Recognition of an archaeal SRP19 protein by an antibody Fv

Target, the signal recognition particle 19 kDa protein of a Thermoprotei archaeon: MKGRDYLVIWPVYFDLNRSRSEGRKVAKKYAIPNPSLRDLVEAIKKLGLEHIVEENKYYPKFWWLYKGRVLVKKREPKSKLLKKIGEILRSSYELSGKRK

Starting Fv: VH: QVQLQQSDAELVKPGASVKISCKASGYDFTDSDMHWVKQKPEQGLEWIGYIDLRYGFTKYNEKFKGKATLTADKSSSTAYMQLNSLTSEDSAVYFCKMGNQLYWGQGTTLTVSS VL: DIVMTQSQKFMSTSLGNRVSVTCKASQNVFGVLAWFQQKPGQSPKTLIYSTDIRNSGVPDRFTGSGSGTDFTLTINNVQSEDLAEYFCQQLFHLPLTFGGGTKLEIK

A model of the two together, with the target as the first chain:
């Protein structure tokens, strides 16, 4: 069945400075310090994924720290997608010498 | 359904400029970058650049800086590529290409002839 | 610039066979790679993006695989309509370079 389901992806999922209980959803090797919504959007764009950016949504646990999220059309399991995104974020961070 | 409709083929003289259009439909125009690609007969594909419609910036292949200028009109959901100072080397088919989902326009043939 | 190399410019096969088109990047592209099909006289069509995600409407006999610098487009059960040229493109680092293409013939 061709689904139109979207996966909700938050920048905190990739935050090296957060524990898993605080919202990180990838291993630290796939995380970067202080990931931004723009960092997330750029990684998703590189993957060619259909997505919707919701700039005015707040992460509930840390509403003052994380504004914005991305809805990504589900084409693969969320865990596999998160690893792909994290790998791009990590490689881009390392190439930039700590720039976002 | 996503559709990218490009403007008609152009026959122009050397030194002129041309503006190729790409009208998008079937999605929110700002949800995807718009890329442009050149294909010469019997040759490969060259990436020209893209315009980011969400944040309003452009990126260019260095080879095409000064040759191509990418713009867009959000109200008509239309992206544009202007090519300046045309020479016979600019004769090619030019495609617009959606970054999200990677759909392609039908192509616009440009012929630069004296 | 990242150079994308498709070492086989031409391939020939028979209906029903399995073929693999390869693409090698001059440096790691972190899986940010797409495959396109261009039939004679037509614009390209996207087959695969993000290494292994099939675009909408693409038959499941087309599969993508690879990592790092080595990527493969596999066509199972080749059909007559698969007569085309196949290109890879890396989308990781500007300029977003294409491979030179592989023309598939069906004998």
């Amino acid at each position: 069945m061709k689904g139109r389901d979207y996966l909700v992806i938050w920048p905190v999922y990739f935050d090296l400075n957060r524990s898993r209980s605080e919202g990180r959803k990838v291993a630290k090797k796939y995380a970067i310090p202080n990931p931004s919504l723009r960092d997330l959007v750029e990684a998703i764009k590189k993957l060619g994924l259909e997505h919707i950016v919701e700039e005015n949504k707040y992460y509930p646990k840390f509403w003052w720290l994380y504004k914005g999220r991305v809805l990504v059309k589900k084409r693969e399991p969320k865990s596999k997608l998160l690893k792909k995104i994290g790998e791009i974020l990590r490689s881009s961070y390392e190439l930039s010498g700590k720039r976002k | 359904q996503v559709q990218l409709q490009q403007s008609d083929a152009e026959l122009v003289k050397p030194g002129a400029s041309v503006k190729i259009s790409c009208k998008a439909s079937g999605y929110d125009f700002t949800d995807s970058d718009m890329h442009w690609v050149k294909q010469k007969p019997e040759q490969g594909l060259e990436w020209i650049g893209y315009i980011d419609l969400r944040y309003g910036f452009t990126k260019y292949n260095e080879k095409f800086k000064g040759k191509a200028t990418l713009t867009a009109d959000k109200s008509s959901s239309t992206a544009y590529m202007q090519l300046n100072s045309l020479t016979s080397e600019d004769s090619a088919v030019y495609f617009c290409k959606m970054g999200n989902q990677l759909y392609w326009g039908q192509g616009t043939t440009l012929t630069v002839s004296s | 610039d990242i150079v994308m190399t498709q070492s086989q410019k031409f391939m020939s096969t028979s209906l029903g066979n399995r073929v693999s088109v390869t693409c090698k990047a001059s440096q790691n592209v972190f899986g940010v790679l797409a495959w396109f099909q261009q039939k004679p006289g037509q614009s390209p069509k996207t087959l695969i993006y993000s290494t292994d995600i099939r675009n909408s409407g693409v038959p499941d006999r087309f599969t993508g695989s690879g990592s790092g610098t080595d990527f493969t487009l596999t066509i199972n059960n080749v059909q007559s309509e698969d007569l085309a040229e196949y290109f890879c493109q890396q989308l990781f680092h500007l300029p977003l370079t294409f491979g030179g293409g592989t023309k598939l013939e069906i004998k």

The site comprised a helix bearing Arg38, Glu42, Lys45 and Lys46, a loop and strand running from Gly48 to Glu55, a loop containing Arg75 and Glu76, and a second helix bearing Lys80, Lys84, Glu87 and Ile88. Binder residues are marked VH or VL and numbered sequentially along each chain, and unmarked residues belong to the target. All structures and binding outcomes here were predicted by a model, not measured.

The first variant, VH Tyr55→Val/VL Val32→Gln/VL Ile53→Arg, was predicted to bind far worse than the starting Fv. The original side chains had rested against Arg38, against Lys46 and Ile88, and against Glu76, respectively. The model found no reliable pose for the variant, so the damage could not be traced to one mutation.

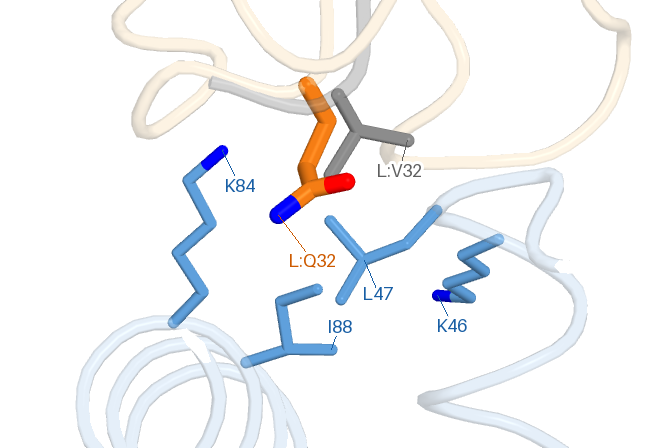
VL Val32→Gln, overlaid on the earlier design's pose near Lys46 and Ile88, with the old side chain gray, the new one orange and target residues blue. Only one of the repeated predictions is pictured each time, with dashes for its possible hydrogen bonds; the text follows the consensus of the predictions, so the two can differ.

VH Asp31→Tyr/VH Asn100→Thr/VH Gln101→Glu outperformed the starting Fv in silico and became the current lead. In CDR-H1, the tyrosine packed against Ile52 and Val53, on a strand the aspartate had only grazed. In CDR-H3, the threonine stayed against Glu50 but lacked the asparagine's hydrogen bond to its backbone. The glutamate kept the main-chain hydrogen bond to Gly48 and added a salt bridge to Arg75, despite lying near the like-charged Glu50. The new packing and the ion pair were both plausible sources of the gain.

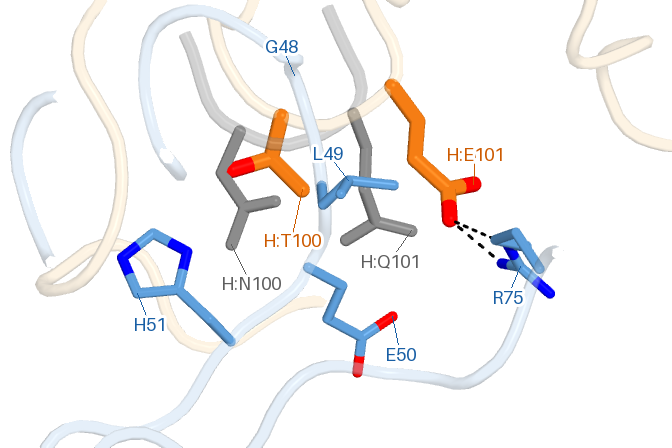
VH Gln101→Glu and VH Asn100→Thr beside Gly48, Glu50 and Arg75.

VH Arg54→Tyr/VH Gly99→Ser/VL Phe30→Leu was predicted to bind more tightly still and took over as the current lead. The CDR-H2 arginine had made no stable contact in the previous lead, whereas the tyrosine packed on Val53 and hydrogen-bonded to Glu55, a setting suited to an aromatic ring with a polar tip. VH Ser99 only skimmed Lys45 and Gly48, and VL residue 30 exchanged Ser91 for Glu87. The individual contributions were not separated.

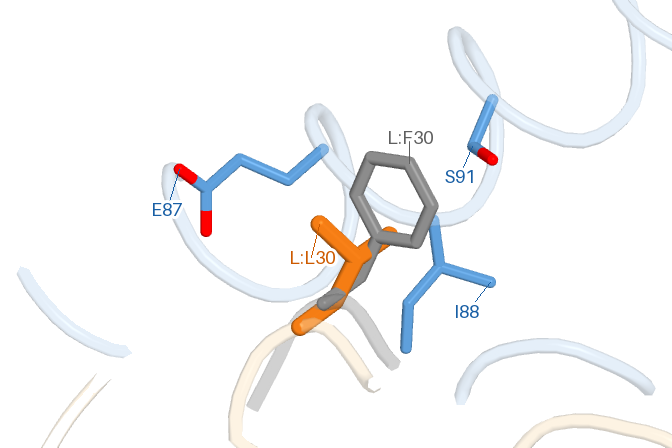
VL Phe30→Leu near Glu87, Ile88 and Ser91.

VH Ser99→Tyr made the Fv much less likely to bind, by the model. The ring reached Glu50, but VH Tyr27 lost its packing on that residue, VH Tyr31 lost Ile52, and VL Tyr49 lost Gly48. Bulk at this CDR-H3 position apparently disturbed its neighbours in both chains.

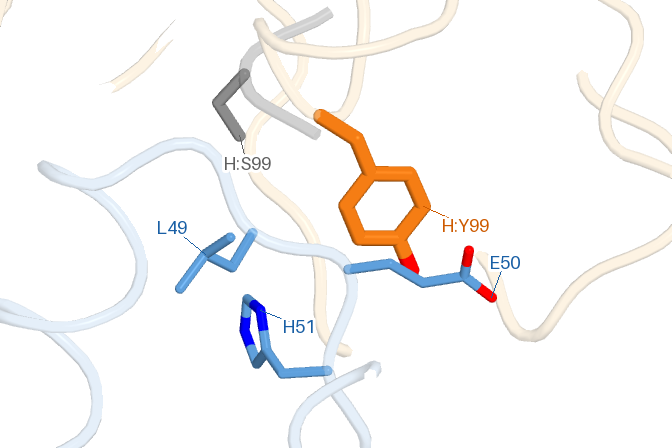
VH Ser99→Tyr beside Leu49, Glu50 and His51.

VH Tyr31→Val/VH Thr100→Tyr/VL Tyr49→Ile underperformed the current lead by a wide margin in silico. The valine kept a backbone hydrogen bond to His51 but gave up the packing along His51, Ile52 and Val53. The isoleucine, a framework residue, held Gly48 but not Leu49. A new hydrogen bond from VH Tyr100 to Glu50 evidently did not compensate.

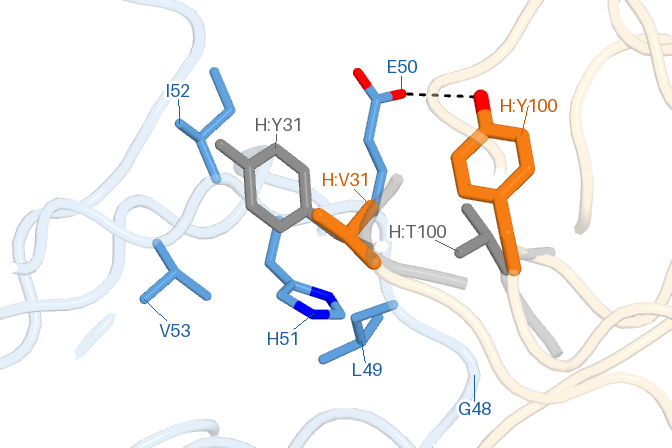
VH Tyr31→Val and VH Thr100→Tyr along the segment from Gly48 to Val53.

VH Thr100→Ala/VL Leu30→Lys/VL Ser50→Tyr was expected to hurt binding severely. The residues replaced had packed on Glu50, packed on Glu87 and hydrogen-bonded to Lys84, respectively. Crowding by the tyrosine near Lys84 was one possible cause, but the variant had no dependable pose in which to check it.

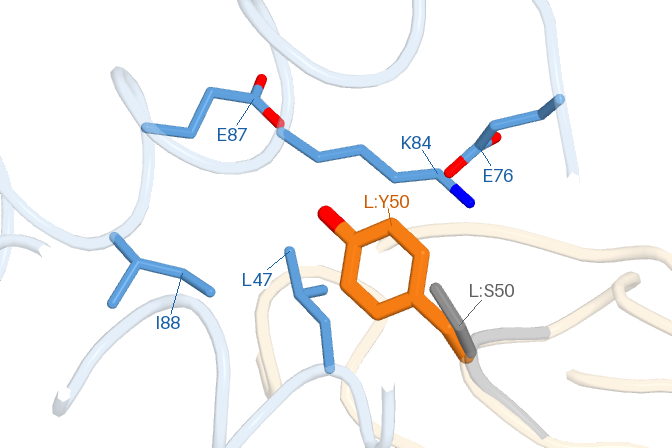
VL Ser50→Tyr, overlaid on the earlier design's pose near Leu47, Lys84 and Ile88.

For VH Glu101→Asp/VL Val32→Asn/VL Phe92→Tyr, predicted binding was far weaker, and the model could not place the Fv with confidence. The shorter aspartate may have been unable to reach Arg75. The asparagine put an amide where valine had met Lys46 and the nonpolar Ile88, as glutamine had in the first variant. The tyrosine added a hydroxyl to a ring that had lain against Ser91.

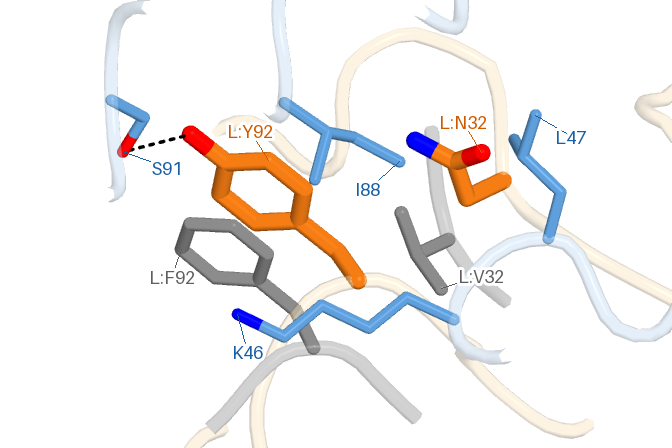
VL Phe92→Tyr and VL Val32→Asn near Lys46, Ile88 and Ser91.

VH Tyr31→Ile/VH Asp52→His/VL Tyr49→Gln was also predicted to bind far worse, with no settled pose. It removed the ring on the His51 to Val53 strand, a carboxylate paired with Lys45, and the ring over Gly48 and Leu49. Any of these losses could have mattered.

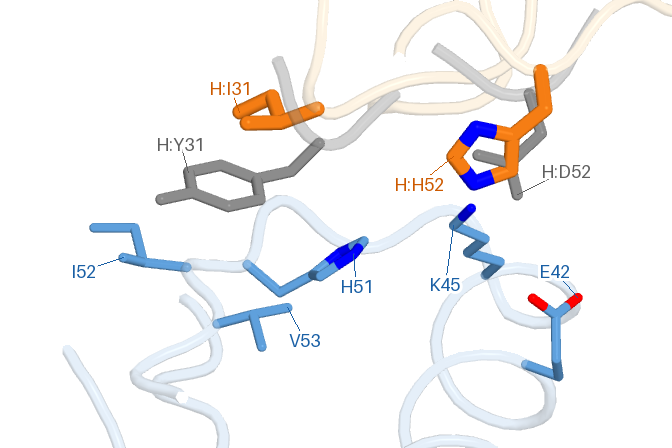
VH Tyr31→Ile and VH Asp52→His near Glu42, Lys45 and His51 to Val53.

VL Phe92→Leu was expected to help, and it became the current lead. This CDR-L3 residue kept its backbone hydrogen bond to Lys46, while its side chain shifted from Ser91 to Ile88. Leucine against isoleucine was probably the better hydrophobic fit, enough to outweigh the loss of packing by VH Tyr31 on His51 and by VL Tyr49 on Leu49.

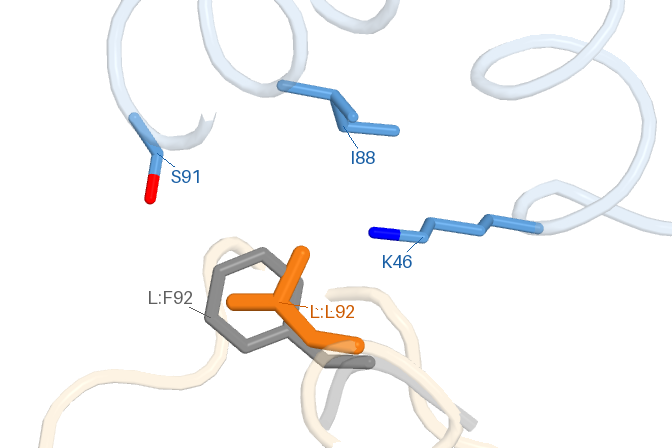
VL Phe92→Leu among Lys46, Ile88 and Ser91.

VL Tyr49→Lys/VL Ile53→Val/VL Leu91→Lys was predicted to bind more weakly than the current lead. VL Lys49 gained a hydrogen bond to the Gly48 backbone but brought positive charge close to Arg75, on which the valine still packed. VL Lys91 made only glancing contact around Lys45 and Lys46. Repulsion from these basic residues may have contributed, and VH packing on Glu50, Ile52 and Val53 also diminished.

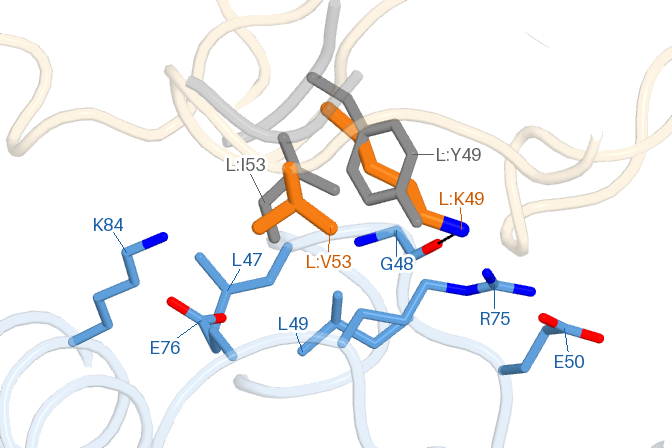
VL Tyr49→Lys and VL Ile53→Val near Gly48, Arg75 and Glu76.

With VL Ser50→His alone, the Fv was far less likely to bind, by the model. The serine had hydrogen-bonded to Lys84 through both backbone and side chain. Histidine packed on Leu47 and Lys84 and kept a side-chain bond, but the backbone bond disappeared, as did the packing of VL Tyr49 on Gly48. Together with the earlier tyrosine, this suggested that CDR-L2 needed a small residue here to sit close.

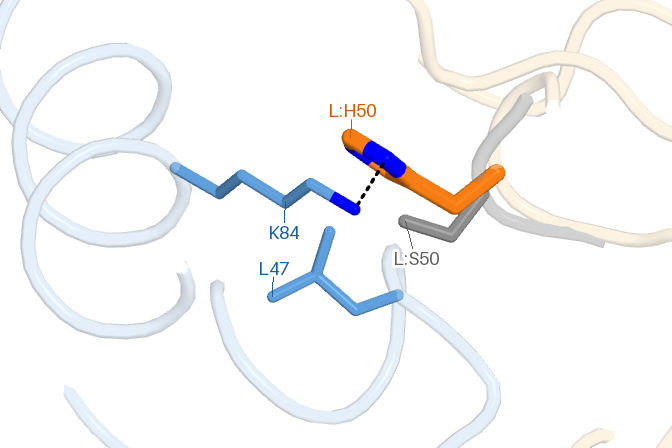
VL Ser50→His beside Leu47 and Lys84.

VL Ile53→Leu left predicted binding about the same, and the current lead was kept. Leucine packed on Arg75, as isoleucine had, and also touched Glu76. Either aliphatic shape seemed adequate against this charged loop.

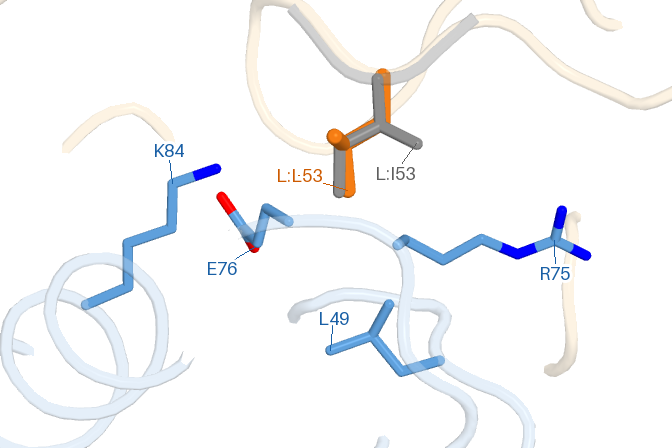
VL Ile53→Leu near Arg75 and Glu76.

VH Tyr31→Ser/VH Thr100→Asp/VL Leu92→Ile underperformed badly in silico. The serine kept the backbone bond to His51 but, like valine before it, did not cover Ile52 or Val53. The aspartate hydrogen-bonded to His51 while placing a carboxylate against Glu50, and the isoleucine reproduced the leucine's contacts. The VH mutations were therefore the likelier causes, though neither was tested alone.

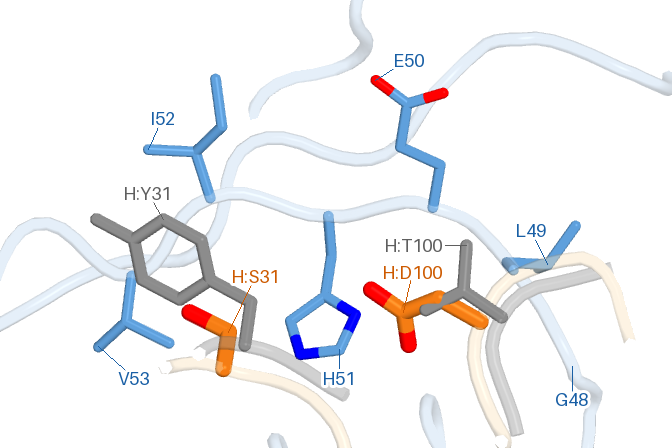
VH Tyr31→Ser and VH Thr100→Asp beside Glu50, His51, Ile52 and Val53.

VH Tyr50→Phe/VH Glu101→Gln/VL Leu91→Phe was predicted to bind worse. VH residue 50 lost a marginal contact with Glu42, and VL Phe91 packed on Lys46, which leucine had only brushed. The glutamine kept the Gly48 bond but traded the Arg75 salt bridge for a hydrogen bond to Glu50. The result was consistent with that ion pair being worth the nearby repulsion.

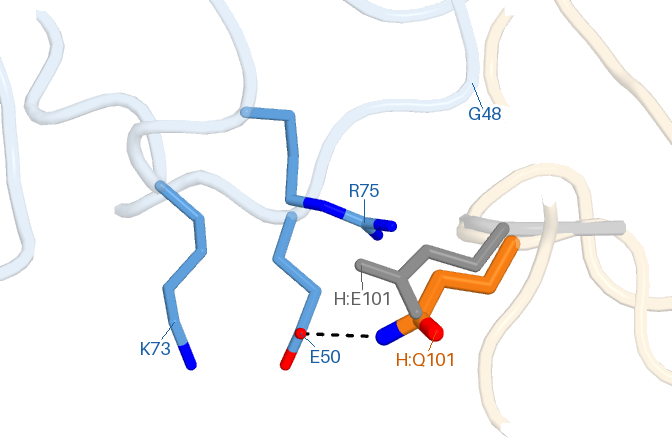
VH Glu101→Gln among Gly48, Glu50 and Arg75.

VH Asp33→Tyr made no clear difference in silico and was not carried forward. The tyrosine still packed on Lys45, giving up both the salt bridge to it and the repulsion from Glu42. Those effects may have cancelled, particularly as VH Asp52 remained paired with Lys45.

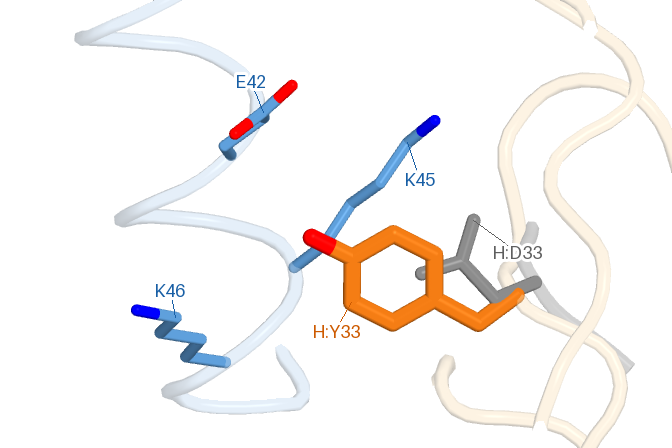
VH Asp33→Tyr near Glu42, Lys45 and Lys46.

VL Leu91→Arg was expected to hurt binding. The arginine hydrogen-bonded to the backbone of Lys45 and Lys46, where leucine had made little contact, while VH Tyr55 lost its packing on Val41. Burying a large cation beside these lysines may have cost more than the new bonds returned.

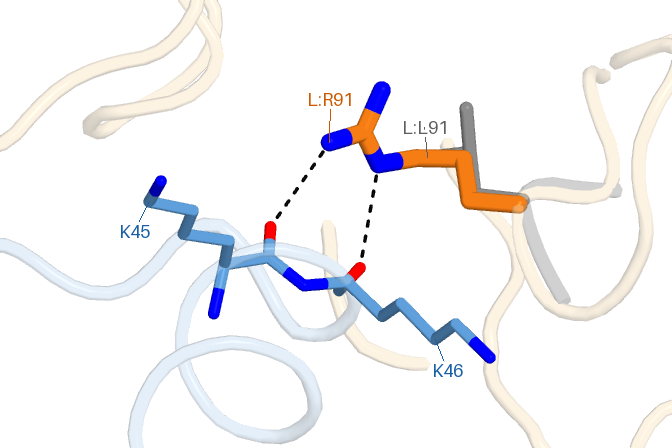
VL Leu91→Arg beside Lys45 and Lys46.

The best design overall carried VH Asp31→Tyr/VH Arg54→Tyr/VH Gly99→Ser/VH Asn100→Thr/VH Gln101→Glu/VL Phe30→Leu/VL Phe92→Leu. It was predicted to bind far better than the starting Fv, with a confidently modelled interface.

Final Fv: VH: QVQLQQSDAELVKPGASVKISCKASGYDFTYSDMHWVKQKPEQGLEWIGYIDLYYGFTKYNEKFKGKATLTADKSSSTAYMQLNSLTSEDSAVYFCKMSTELYWGQGTTLTVSS VL: DIVMTQSQKFMSTSLGNRVSVTCKASQNVLGVLAWFQQKPGQSPKTLIYSTDIRNSGVPDRFTGSGSGTDFTLTINNVQSEDLAEYFCQQLLHLPLTFGGGTKLEIK

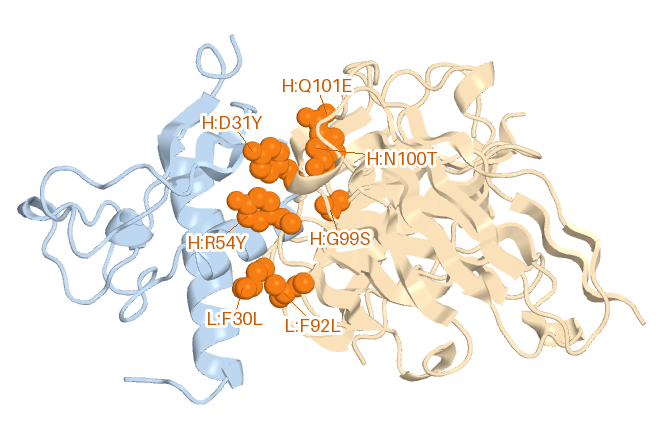
The whole final complex, with the target pale blue, the binder pale orange and side chains that differ from the start as orange spheres.

For this target, the predictions favored aromatic cover of the Ile52 to Glu55 strand by VH Tyr31 and VH Tyr54, and aliphatic packing on Ile88 by VL Val32 and VL Leu92. They favored carboxylates facing the basic residues: VH Glu101 at Arg75, VH Asp52 at Lys45, and VL Asp52 at Lys80 and Lys84. VH Tyr55 against Arg38, VH Thr100 against Glu50 and VL Tyr49 over Gly48 completed the main contacts. Much of this support came from combined mutations, and VL Asp52 was never varied, whereas the benefit of VL Leu92 was seen in isolation. VH residue 33 accepted tyrosine, and VL residue 53 accepted leucine. The model disfavored rings in place of the serines at VH 99 and VL 50, and positive charge at VL 91, even when the new side chain made additional contacts.